# Recognizing a helical face of a Zunongwangia phosphohydrolase

A helical protein surface that mixes aromatic rings, small aliphatic groups and lysines poses a double problem. A binder must cover the nonpolar patches closely, yet leave nearby charged and polar groups with water or a suitable partner. Here the surface belongs to a metal-dependent phosphohydrolase from Zunongwangia, and the binder is a nanobody. Every structure below is a model, and every gain, loss or tie is a computational estimate rather than a measurement.

Target sequence: MLIDEVKSYCEELLSSQSCKEMSFHNLEHTRDVVANIKTIGKSMGLSASFMEPVIIAGWFHDTGFLKSYKEHEKYSAVFAYQFLSAKDWPIEKIKIVTNCIQSTHMPQEPCCLEAEVLCDADIFHLGTSKFIGRNQLLRKEWEEKLRQQYGEESWLRLNIQFLSQQHFFTHYGRTILAQGKCQNINFLKNKLIKITKSASAKMKSNCA

Starting nanobody: EVQLVESGGGLVQAGGSLRLSCVASGILSDDDAMAWYRQPPGNERDWVATIFQELISYADSVKGRFTVSRDNAKNTLYLQMNSLEPEDTATYYCWDFFEDIWGQGTLVTVSS

Folding the sequences together gives this model.
């Protein structure tokens, strides 16, 4: 009931013109995160009552992009708070939701299991075969929103570093997702080697 | 370290008005999300209103009668309460959302 109301509300917000322009942080991403929350929760045997605030947090976690690209988690937390307060939800449950949302700020530092589930769900794709496609969408978004340009080599090096430093927090994340992440890191490293080898061959040919 | 001090409570007759103030010890800016809660005698704290930049929301029971505002130059949050009813009798608290800090409260009594 409340989750259905939250879903409808957040889908409307995330269908706005400004959110449609975002290639990565859009409605599809939010739907994926909610599905990932459910996957992690089912795998770990977490109860429906435990999962309710996490699912709500998943729906709200990126709504703050309506206000600001930077520090969107702050706005997302306030949006969730205002909506849930208007539904007379207990403040202690609302705080679980808003803590989860704020914990998605990078670098992630979740301090409870609820936040760990959302954090892993938010970066779930790093441990799956969807990583490459999602990564291309993020590059496009950063080039448009942050007015940055990336060459192939610099983009690969940045992402190899990021994946190597980023850790999953839940048992599911540390076991199942970590394996996929390792495969993705190896894929990026191999691609970097091929590009560096090709660049070296071009450089030698031009100098020769 | 933000400390919050509410004032302006008192006894007022039904239909009357009262203005509550919440003074913050630190710098208050538009980046702070602030709220009013109230605790009727023998009951739990109920949400009244929240203000964060232009985002303002009210509980259904106070819509149209109460107005929240802030004056950042004075580090003060206000609650203007009009058309008061006996059911508005409560201790009123201000709350800083991001710091999770409560004031000590100010008592409002609405007599019939």
């Amino acid at each position: 009931m409340l989750i259905d109301e939250v879903k409808s509300y957040c889908e409307e917000l995330l269908s706005s013109q400004s959110c449609k322009e975002m290639s990565f942080h859009n409605l599809e991403h939010t739907r994926d995160v909610v599905a990932n929350i459910k996957t992690i929760g089912k795998s770990m045997g977490l109860s429906a009552s435990f999962m309710e605030p996490v699912i709500i947090a998943g729906w709200f976690h990126d709504t703050g992009f309506l206000k600001s690209y930077k520090e969107h988690e702050k706005y997302s937390a306030v949006f969730a708070y205002q909506f849930l307060s208007a539904k007379d939800w207990p403040i202690e449950k609302i705080k679980i939701v808003t803590n989860c949302i704020q914990s998605t700020h990078m670098p992630q530092e979740p301090c409870c299991l609820e936040a760990e589930v959302l954090c892993d769900a938010d970066i779930f794709h790093l441990g799956t075969s969807k990583f490459i496609g999602r990564n291309q969408l993020l590059r496009k978004e950063w080039e448009e929103k942050l007015r940055q340009q990336y060459g192939e080599e610099s983009w690969l090096r940045l992402n190899i570093q990021f994946l190597s430093q980023q850790h999953f927090f839940t048992h599911y994340g540390r076991t199942i997702l970590a394996q996929g992440k390792c495969q993705n890191i190896n894929f990026l490293k191999n691609k970097l080697i091929k590009i560096t080898k090709s660049a070296s061959a071009k450089m030698k040919s031009n100098c020769a | 370290e933000v400390q919050l001090v509410e004032s302006g409570g008192g006894l007022v007759q039904a239909g009357g008005s009262l203005r509550l103030s919440c003074v913050a010890s630190g710098i208050l800016s538009d980046d702070d999300a602030m709220a009013w809660y109230r605790q009727p005698p023998g009951n739990e704290r109920d949400w009244v209103a929240t203000i964060f930049q232009e985002l303002i929301s009210y509980a259904d029971s106070v819509k149209g009668r109460f107005t929240v505002s802030r004056d950042n130059a004075k580090n003060t949050l206000y609650l203007q309460m009009n058309s008061l009813e006996p059911e508005d009798t409560a201790t009123y608290y201000c709350w800083d959302f991001f710091e999770d800090i409560w004031g000590q409260g100010t008592l409002v009594t609405v007599s019939s």

Residues are numbered sequentially along each chain, without an antibody numbering scheme. At the outset, the binder's CDR2 loop lies against the target's Tyr75, Val78, Phe79 and Gln82, while CDR3 and the framework gather around the target's Tyr81 and Ile91. Each mutant is made from the running best, initially this starting design.

## D31Y + D100T

The binder's Asp31, in CDR1, grazes the target's Lys74, and Asp100, in CDR3, forms a salt bridge with the target's Lys95. With D31Y + D100T in place, predicted binding is weaker than for the running best, and both substitutions are dropped. The mutant has no reliable modelled pose. Removing carboxylates near lysines is a plausible cost, but neither change can be blamed individually.

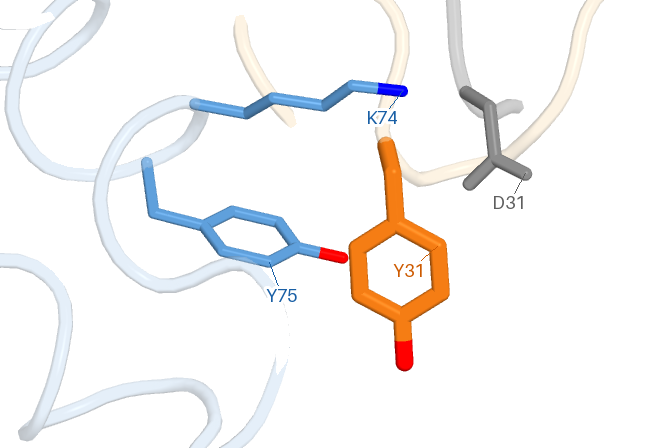
D31Y beside the target's Lys74 and Tyr75, with the old side chain gray, the new one orange and target residues blue, as in all close-ups. Only one of the repeated predictions is pictured each time, with dashes for its possible hydrogen bonds; the description keeps to bonds found in a majority of the models.

## F52Y + S57R

In CDR2, Phe52 rests on the target's Tyr75 and Val78, while Ser57 only brushes the target's Gln82. After F52Y + S57R, the binder is predicted to hold on more tightly, and this mutant becomes the running best.

Tyr52 keeps the old ring's contacts and also reaches the target's Lys74, and Arg57 lies against Gln82. The added reach of either may help, enough to outweigh a few lost contacts, including a hydrogen bond from the binder's Gln53 to the target's Tyr75.

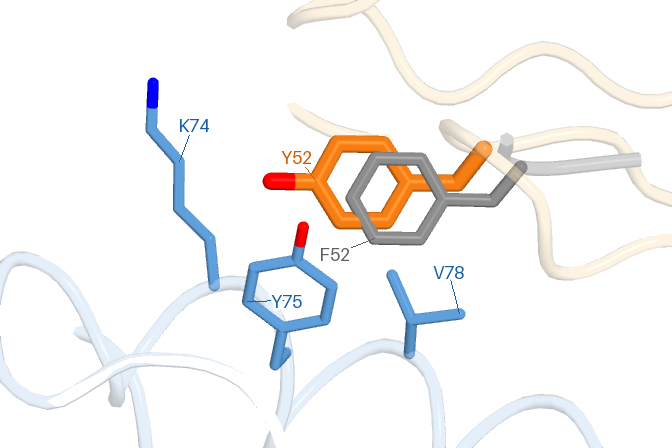
F52Y with the target's Lys74, Tyr75 and Val78.

## I56L

Ile56 of CDR2 makes only glancing contact with the target's Gln82. The I56L variant is computed to bind worse and is set aside. Leucine is just as peripheral, and the binder's Trp47 even regains contact with the target's Ala86, so the contacts do not explain the loss.

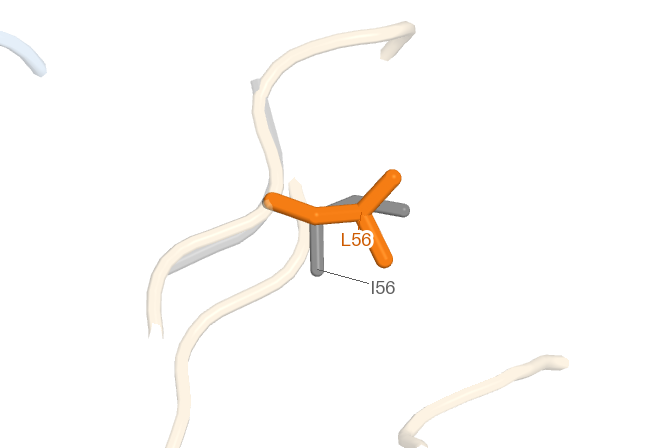
I56L, with no target residue close enough to be drawn.

## F98Y

Phe98 of CDR3 packs against the target's Lys74 and Gln102. Taken on its own, F98Y appears to disfavor binding strongly in the prediction, and phenylalanine stays. No dependable pose emerges. Since the only addition is a hydroxyl, the ring's tip may sit where that group finds no room or no hydrogen-bonding partner.

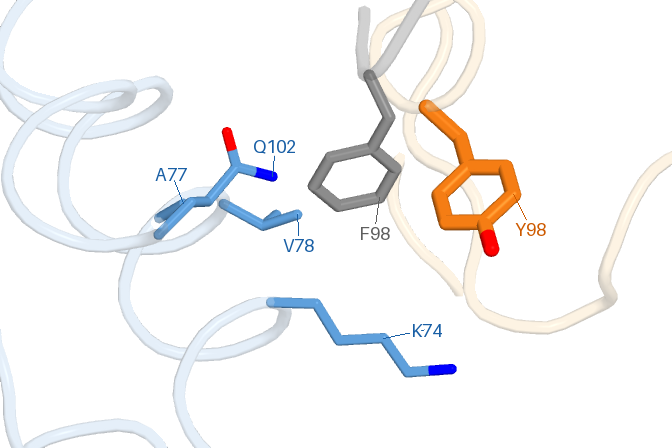
F98Y among the target's Lys74, Ala77, Val78 and Gln102.

## Q53H

The binder's Gln53, in CDR2, now leans on the target's Tyr75 without a hydrogen bond. For Q53H, the computed result is tighter binding, and it becomes the running best.

His53 also rests on Tyr75, where a flat imidazole may suit the aromatic surface better than a flexible amide. The loop may also seat better, since the backbone of the binder's Leu55 gains a hydrogen bond to the target's Gln82, and the binder's Thr50 returns to that same glutamine.

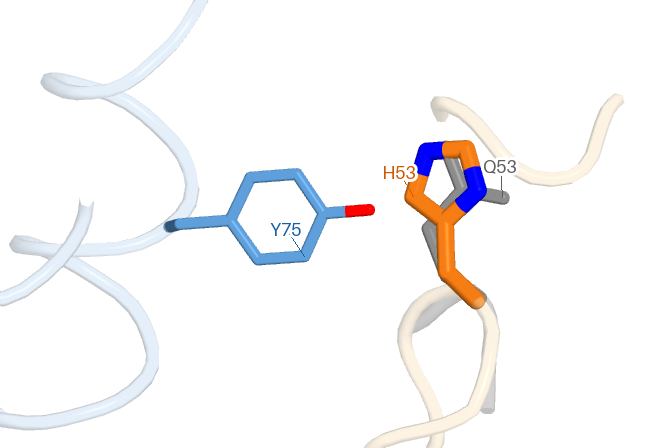
Q53H next to the target's Tyr75.

## L55F + R57N

Besides its backbone hydrogen bond, the binder's Leu55 contacts the target's Tyr75, Val78 and Phe79, while Arg57 lies along the target's Gln82. The predicted consequence of L55F + R57N for complex formation is a large loss, and neither is kept.

Phe55 touches the target's Lys67, Tyr75 and Phe79 but gives up Val78 and the backbone bond. Asn57 hydrogen-bonds to Gln82, yet the binder's Asp31 loses a salt bridge to the target's Lys74. The bulkier ring could displace the loop, though the shorter side chain at 57 may share the blame.

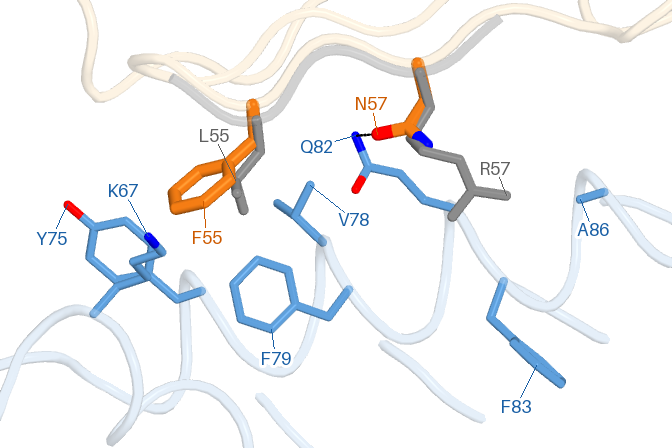
L55F + R57N with the target's Lys67, Tyr75, Val78, Phe79, Gln82, Phe83 and Ala86.

## F98M

In the running best, the binder's Phe98 covers the target's Lys74, Val78 and Gln102. With F98M in place, modelled binding is weaker, so the substitution is dropped. Methionine retains only Lys74, and the neighboring Phe97 loses the target's Ala77 and Thr98. A flexible chain seems a poor stand-in for a broad, rigid ring.

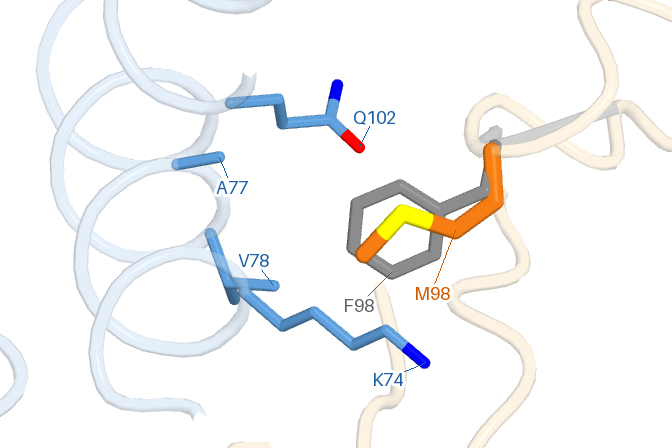
F98M with the target's Lys74, Ala77, Val78 and Gln102.

## E54D

Glu54 of CDR2 forms a salt bridge with the target's Lys67. After E54D, the binder is expected to hold on about as tightly as the running best, which stays unchanged. The shorter aspartate preserves the bridge, and the binder's Leu55 now touches Lys67 as well. A flexible lysine can probably meet a carboxylate at either length.

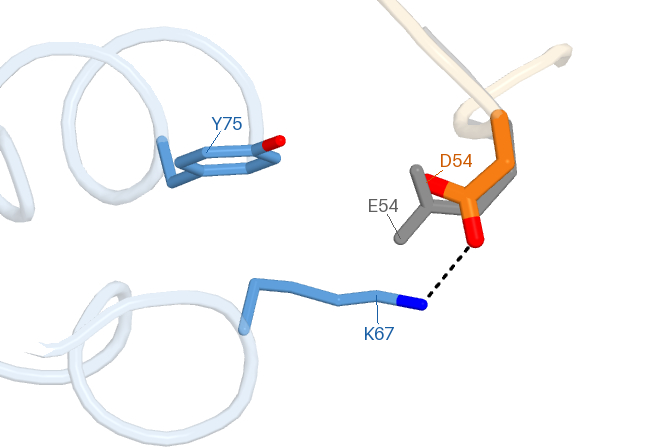
E54D near the target's Lys67 and Tyr75.

## D31Y + I56N

The binder's Asp31 now pairs with the target's Lys74, although it also sits near the like charge of the target's Glu71. Ile56 still only skims the target's Gln82. The D31Y + I56N variant is predicted to bind far worse and is discarded.

Neither new side chain keeps a steady target contact, and the bridge from the binder's Glu54 to the target's Lys67 also disappears. Lost charge pairing may outweigh any relief of repulsion, but the two substitutions cannot be separated.

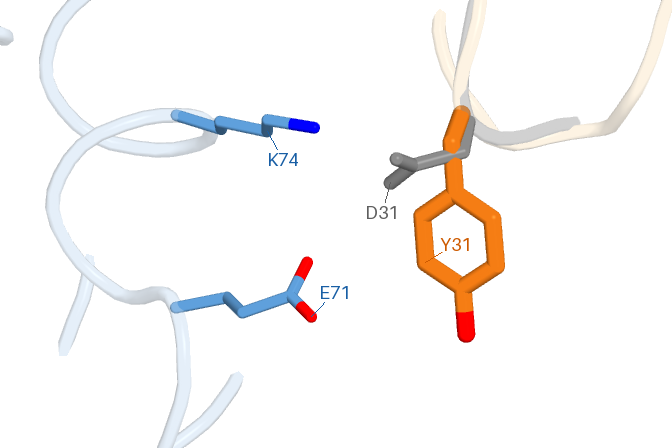
D31Y with the target's Glu71 and Lys74.

## F97I

Phe97 of CDR3 spans the target's Ala77, Val78, Tyr81 and Thr98. Taken on its own, F97I appears binding-neutral in the model and is not adopted. Isoleucine keeps only Tyr81, while the binder's Phe98 picks up Ala77. That partial compensation may be why a smaller hydrophobic group suffices.

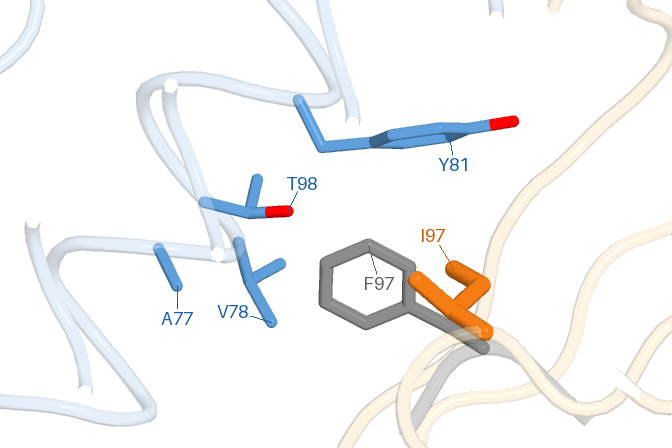
F97I with the target's Ala77, Val78, Tyr81 and Thr98.

## F98L

This substitution puts a branched aliphatic group where the binder's Phe98 meets the target's Lys74, Val78 and Gln102. For F98L, the computed result is much weaker binding, and the running best stands. The model finds no trustworthy pose. Together with methionine, leucine suggests that hydrophobicity is insufficient here without a ring's flat surface.

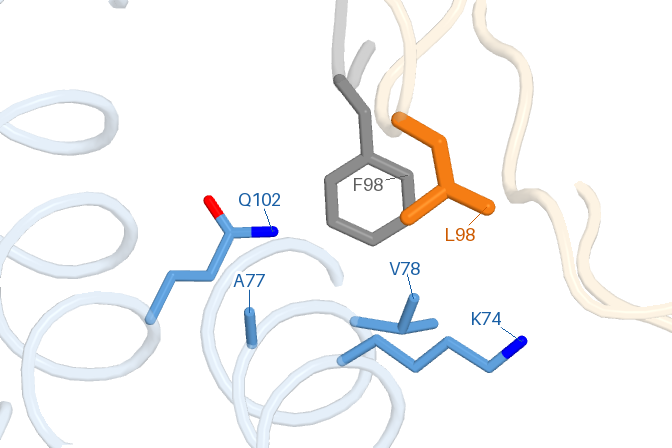
F98L with the target's Lys74, Ala77, Val78 and Gln102.

## T50I

Thr50 of CDR2 sits against the target's Tyr81 and Gln82. The predicted consequence of T50I is a loss of binding, so threonine remains. Isoleucine touches the same residues, but the backbone bond from the binder's Leu55 to Gln82 is gone. A larger, wholly nonpolar group may disturb the seating of that glutamine.

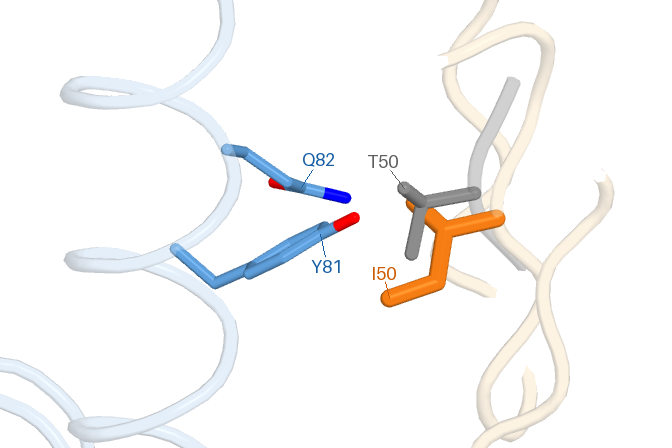
T50I against the target's Tyr81 and Gln82.

## A33V

Ala33 of CDR1 lies just within reach of the target's Val78. With A33V in place, predicted binding is weaker than for the running best, and alanine is retained. Valine contacts the target's Tyr81, but the nanobody adopts a different pose, suggesting that the original arrangement has little space for the extra methyl groups.

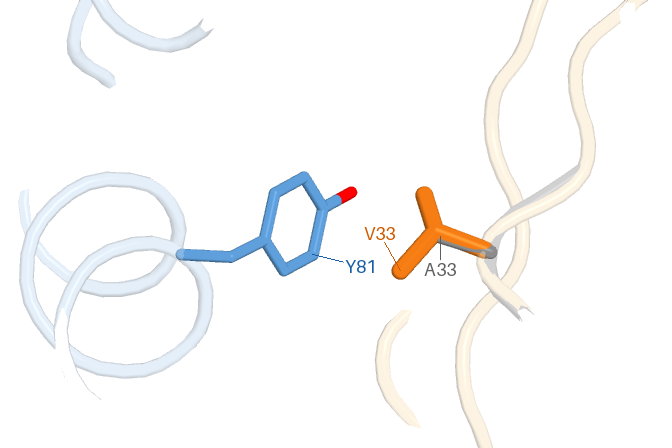
A33V and the target's Tyr81, with the old binder laid onto the new pose.

## H53N + R57K

The binder's His53 rests on the target's Tyr75, and Arg57 on the target's Gln82. After H53N + R57K, the binder is predicted to hold on far more loosely, and both are rejected.

The pose changes, and Asn53 has no lasting target contact. Lys57 forms a salt bridge with the target's Asp88 and a hydrogen bond to the backbone of its Ser85. These new polar links apparently cannot make up for the original fit, whichever substitution upsets it.

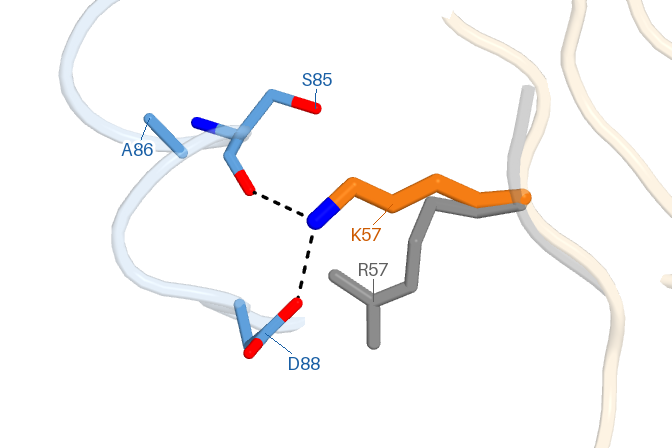
R57K with the target's Ser85, Ala86 and Asp88, the old binder laid onto the new pose.

## R57T

Here the binder's Arg57, packed against the target's Gln82, is replaced alone. The R57T variant is computed to bind worse, and arginine stays. Threonine contacts Gln82 and hydrogen-bonds to it, but the backbone bond from the binder's Leu55 is lost. As with Asn57, a direct side-chain bond may be a poor trade for the arrangement that arginine supports.

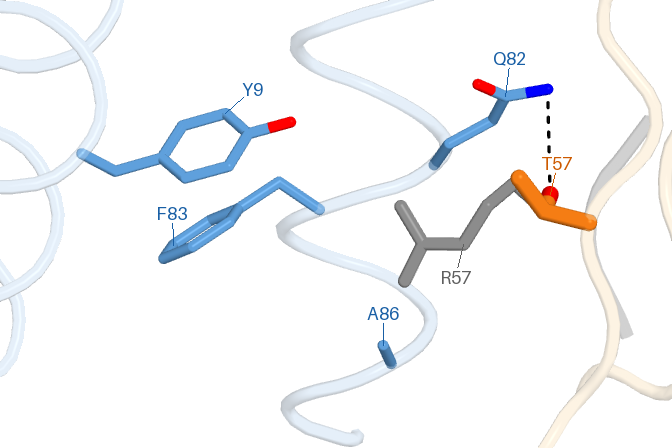
R57T with the target's Tyr9, Gln82, Phe83 and Ala86.

## F98W

A fused ring system replaces the binder's Phe98 against the target's Lys74, Val78 and Gln102. Taken on its own, F98W appears to leave predicted binding about the same, and it is not carried forward. Tryptophan preserves those contacts and adds the target's Ala77. The site seems to accept a broad aromatic face, which makes tyrosine's hydroxyl a likelier problem than its bulk.

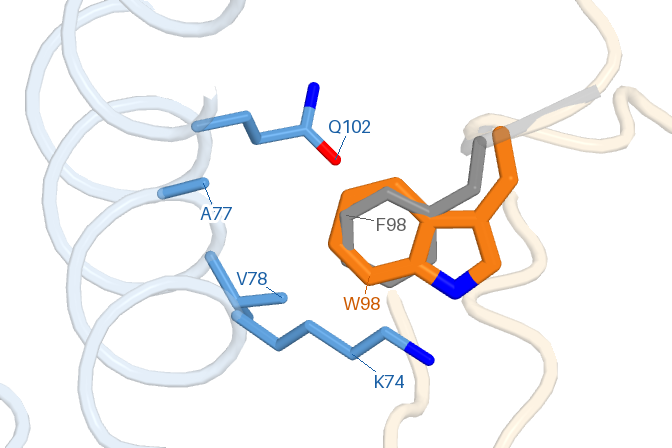
F98W with the target's Lys74, Ala77, Val78 and Gln102.

## E54D + E99K

The binder's Glu54 pairs with the target's Lys67, whereas Glu99, in CDR3, has no persistent target contact. For E54D + E99K, the computed result is tighter binding, and the mutant becomes the running best.

Asp54 keeps the bridge, and the binder's Leu55 again touches Lys67. Because E54D alone is neutral, the gain probably comes from E99K, at least in this pairing. Lys99 has no steady target contact either, so the cause is unclear; longer-range electrostatics or an effect on loop shape is possible.

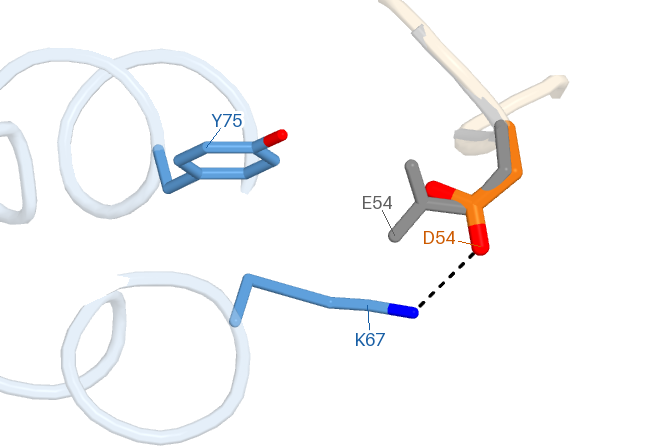
E54D beside the target's Lys67 and Tyr75.

## What this target asks of a binder

The best design overall carries F52Y + Q53H + E54D + S57R + E99K. It is predicted to bind far better than the starting nanobody, with a confidently modelled interface.

Final nanobody: EVQLVESGGGLVQAGGSLRLSCVASGILSDDDAMAWYRQPPGNERDWVATIYHDLIRYADSVKGRFTVSRDNAKNTLYLQMNSLEPEDTATYYCWDFFKDIWGQGTLVTVSS

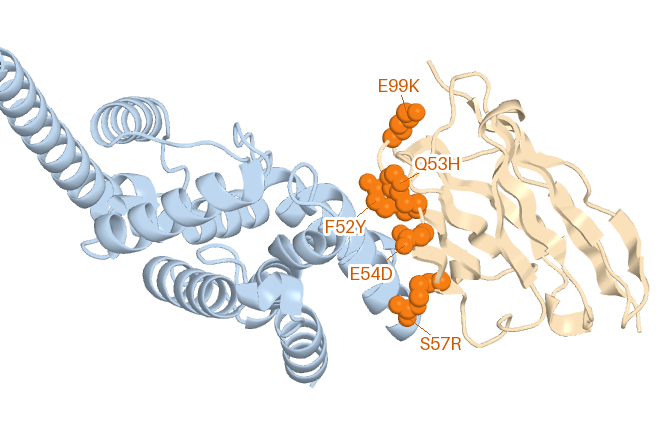
The final complex, with the target pale blue, the binder pale orange and side chains that differ from the start as orange spheres.

The predictions favor a largely aromatic core. Binder position 98, over the target's Lys74, Val78 and Gln102, is especially selective: phenylalanine or tryptophan serves, while tyrosine, leucine and methionine fare worse. Position 97 accepts isoleucine as well as phenylalanine. The binder's Tyr37, Trp47, Trp95 and Trp102 cover the region around the target's Tyr81 and Ile91, though none is tested by substitution.

In CDR2, the favored arrangement has Tyr52 and His53 on the target's Tyr75, with Thr50, Arg57 and the Leu55 backbone around the target's Gln82. At the rim, the binder's carboxylates at 31, 54 and 100 meet the target's Lys74, Lys67 and Lys95, respectively. Either acid works at 54, and lysine appears preferable to glutamate at 99.

The models argue against extra bulk at binder positions 33 and 50, replacing Ile56 despite its slight contact, and trading Arg57 for a short polar residue. A new hydrogen bond or salt bridge is no guarantee of better predicted binding when the surrounding fit suffers.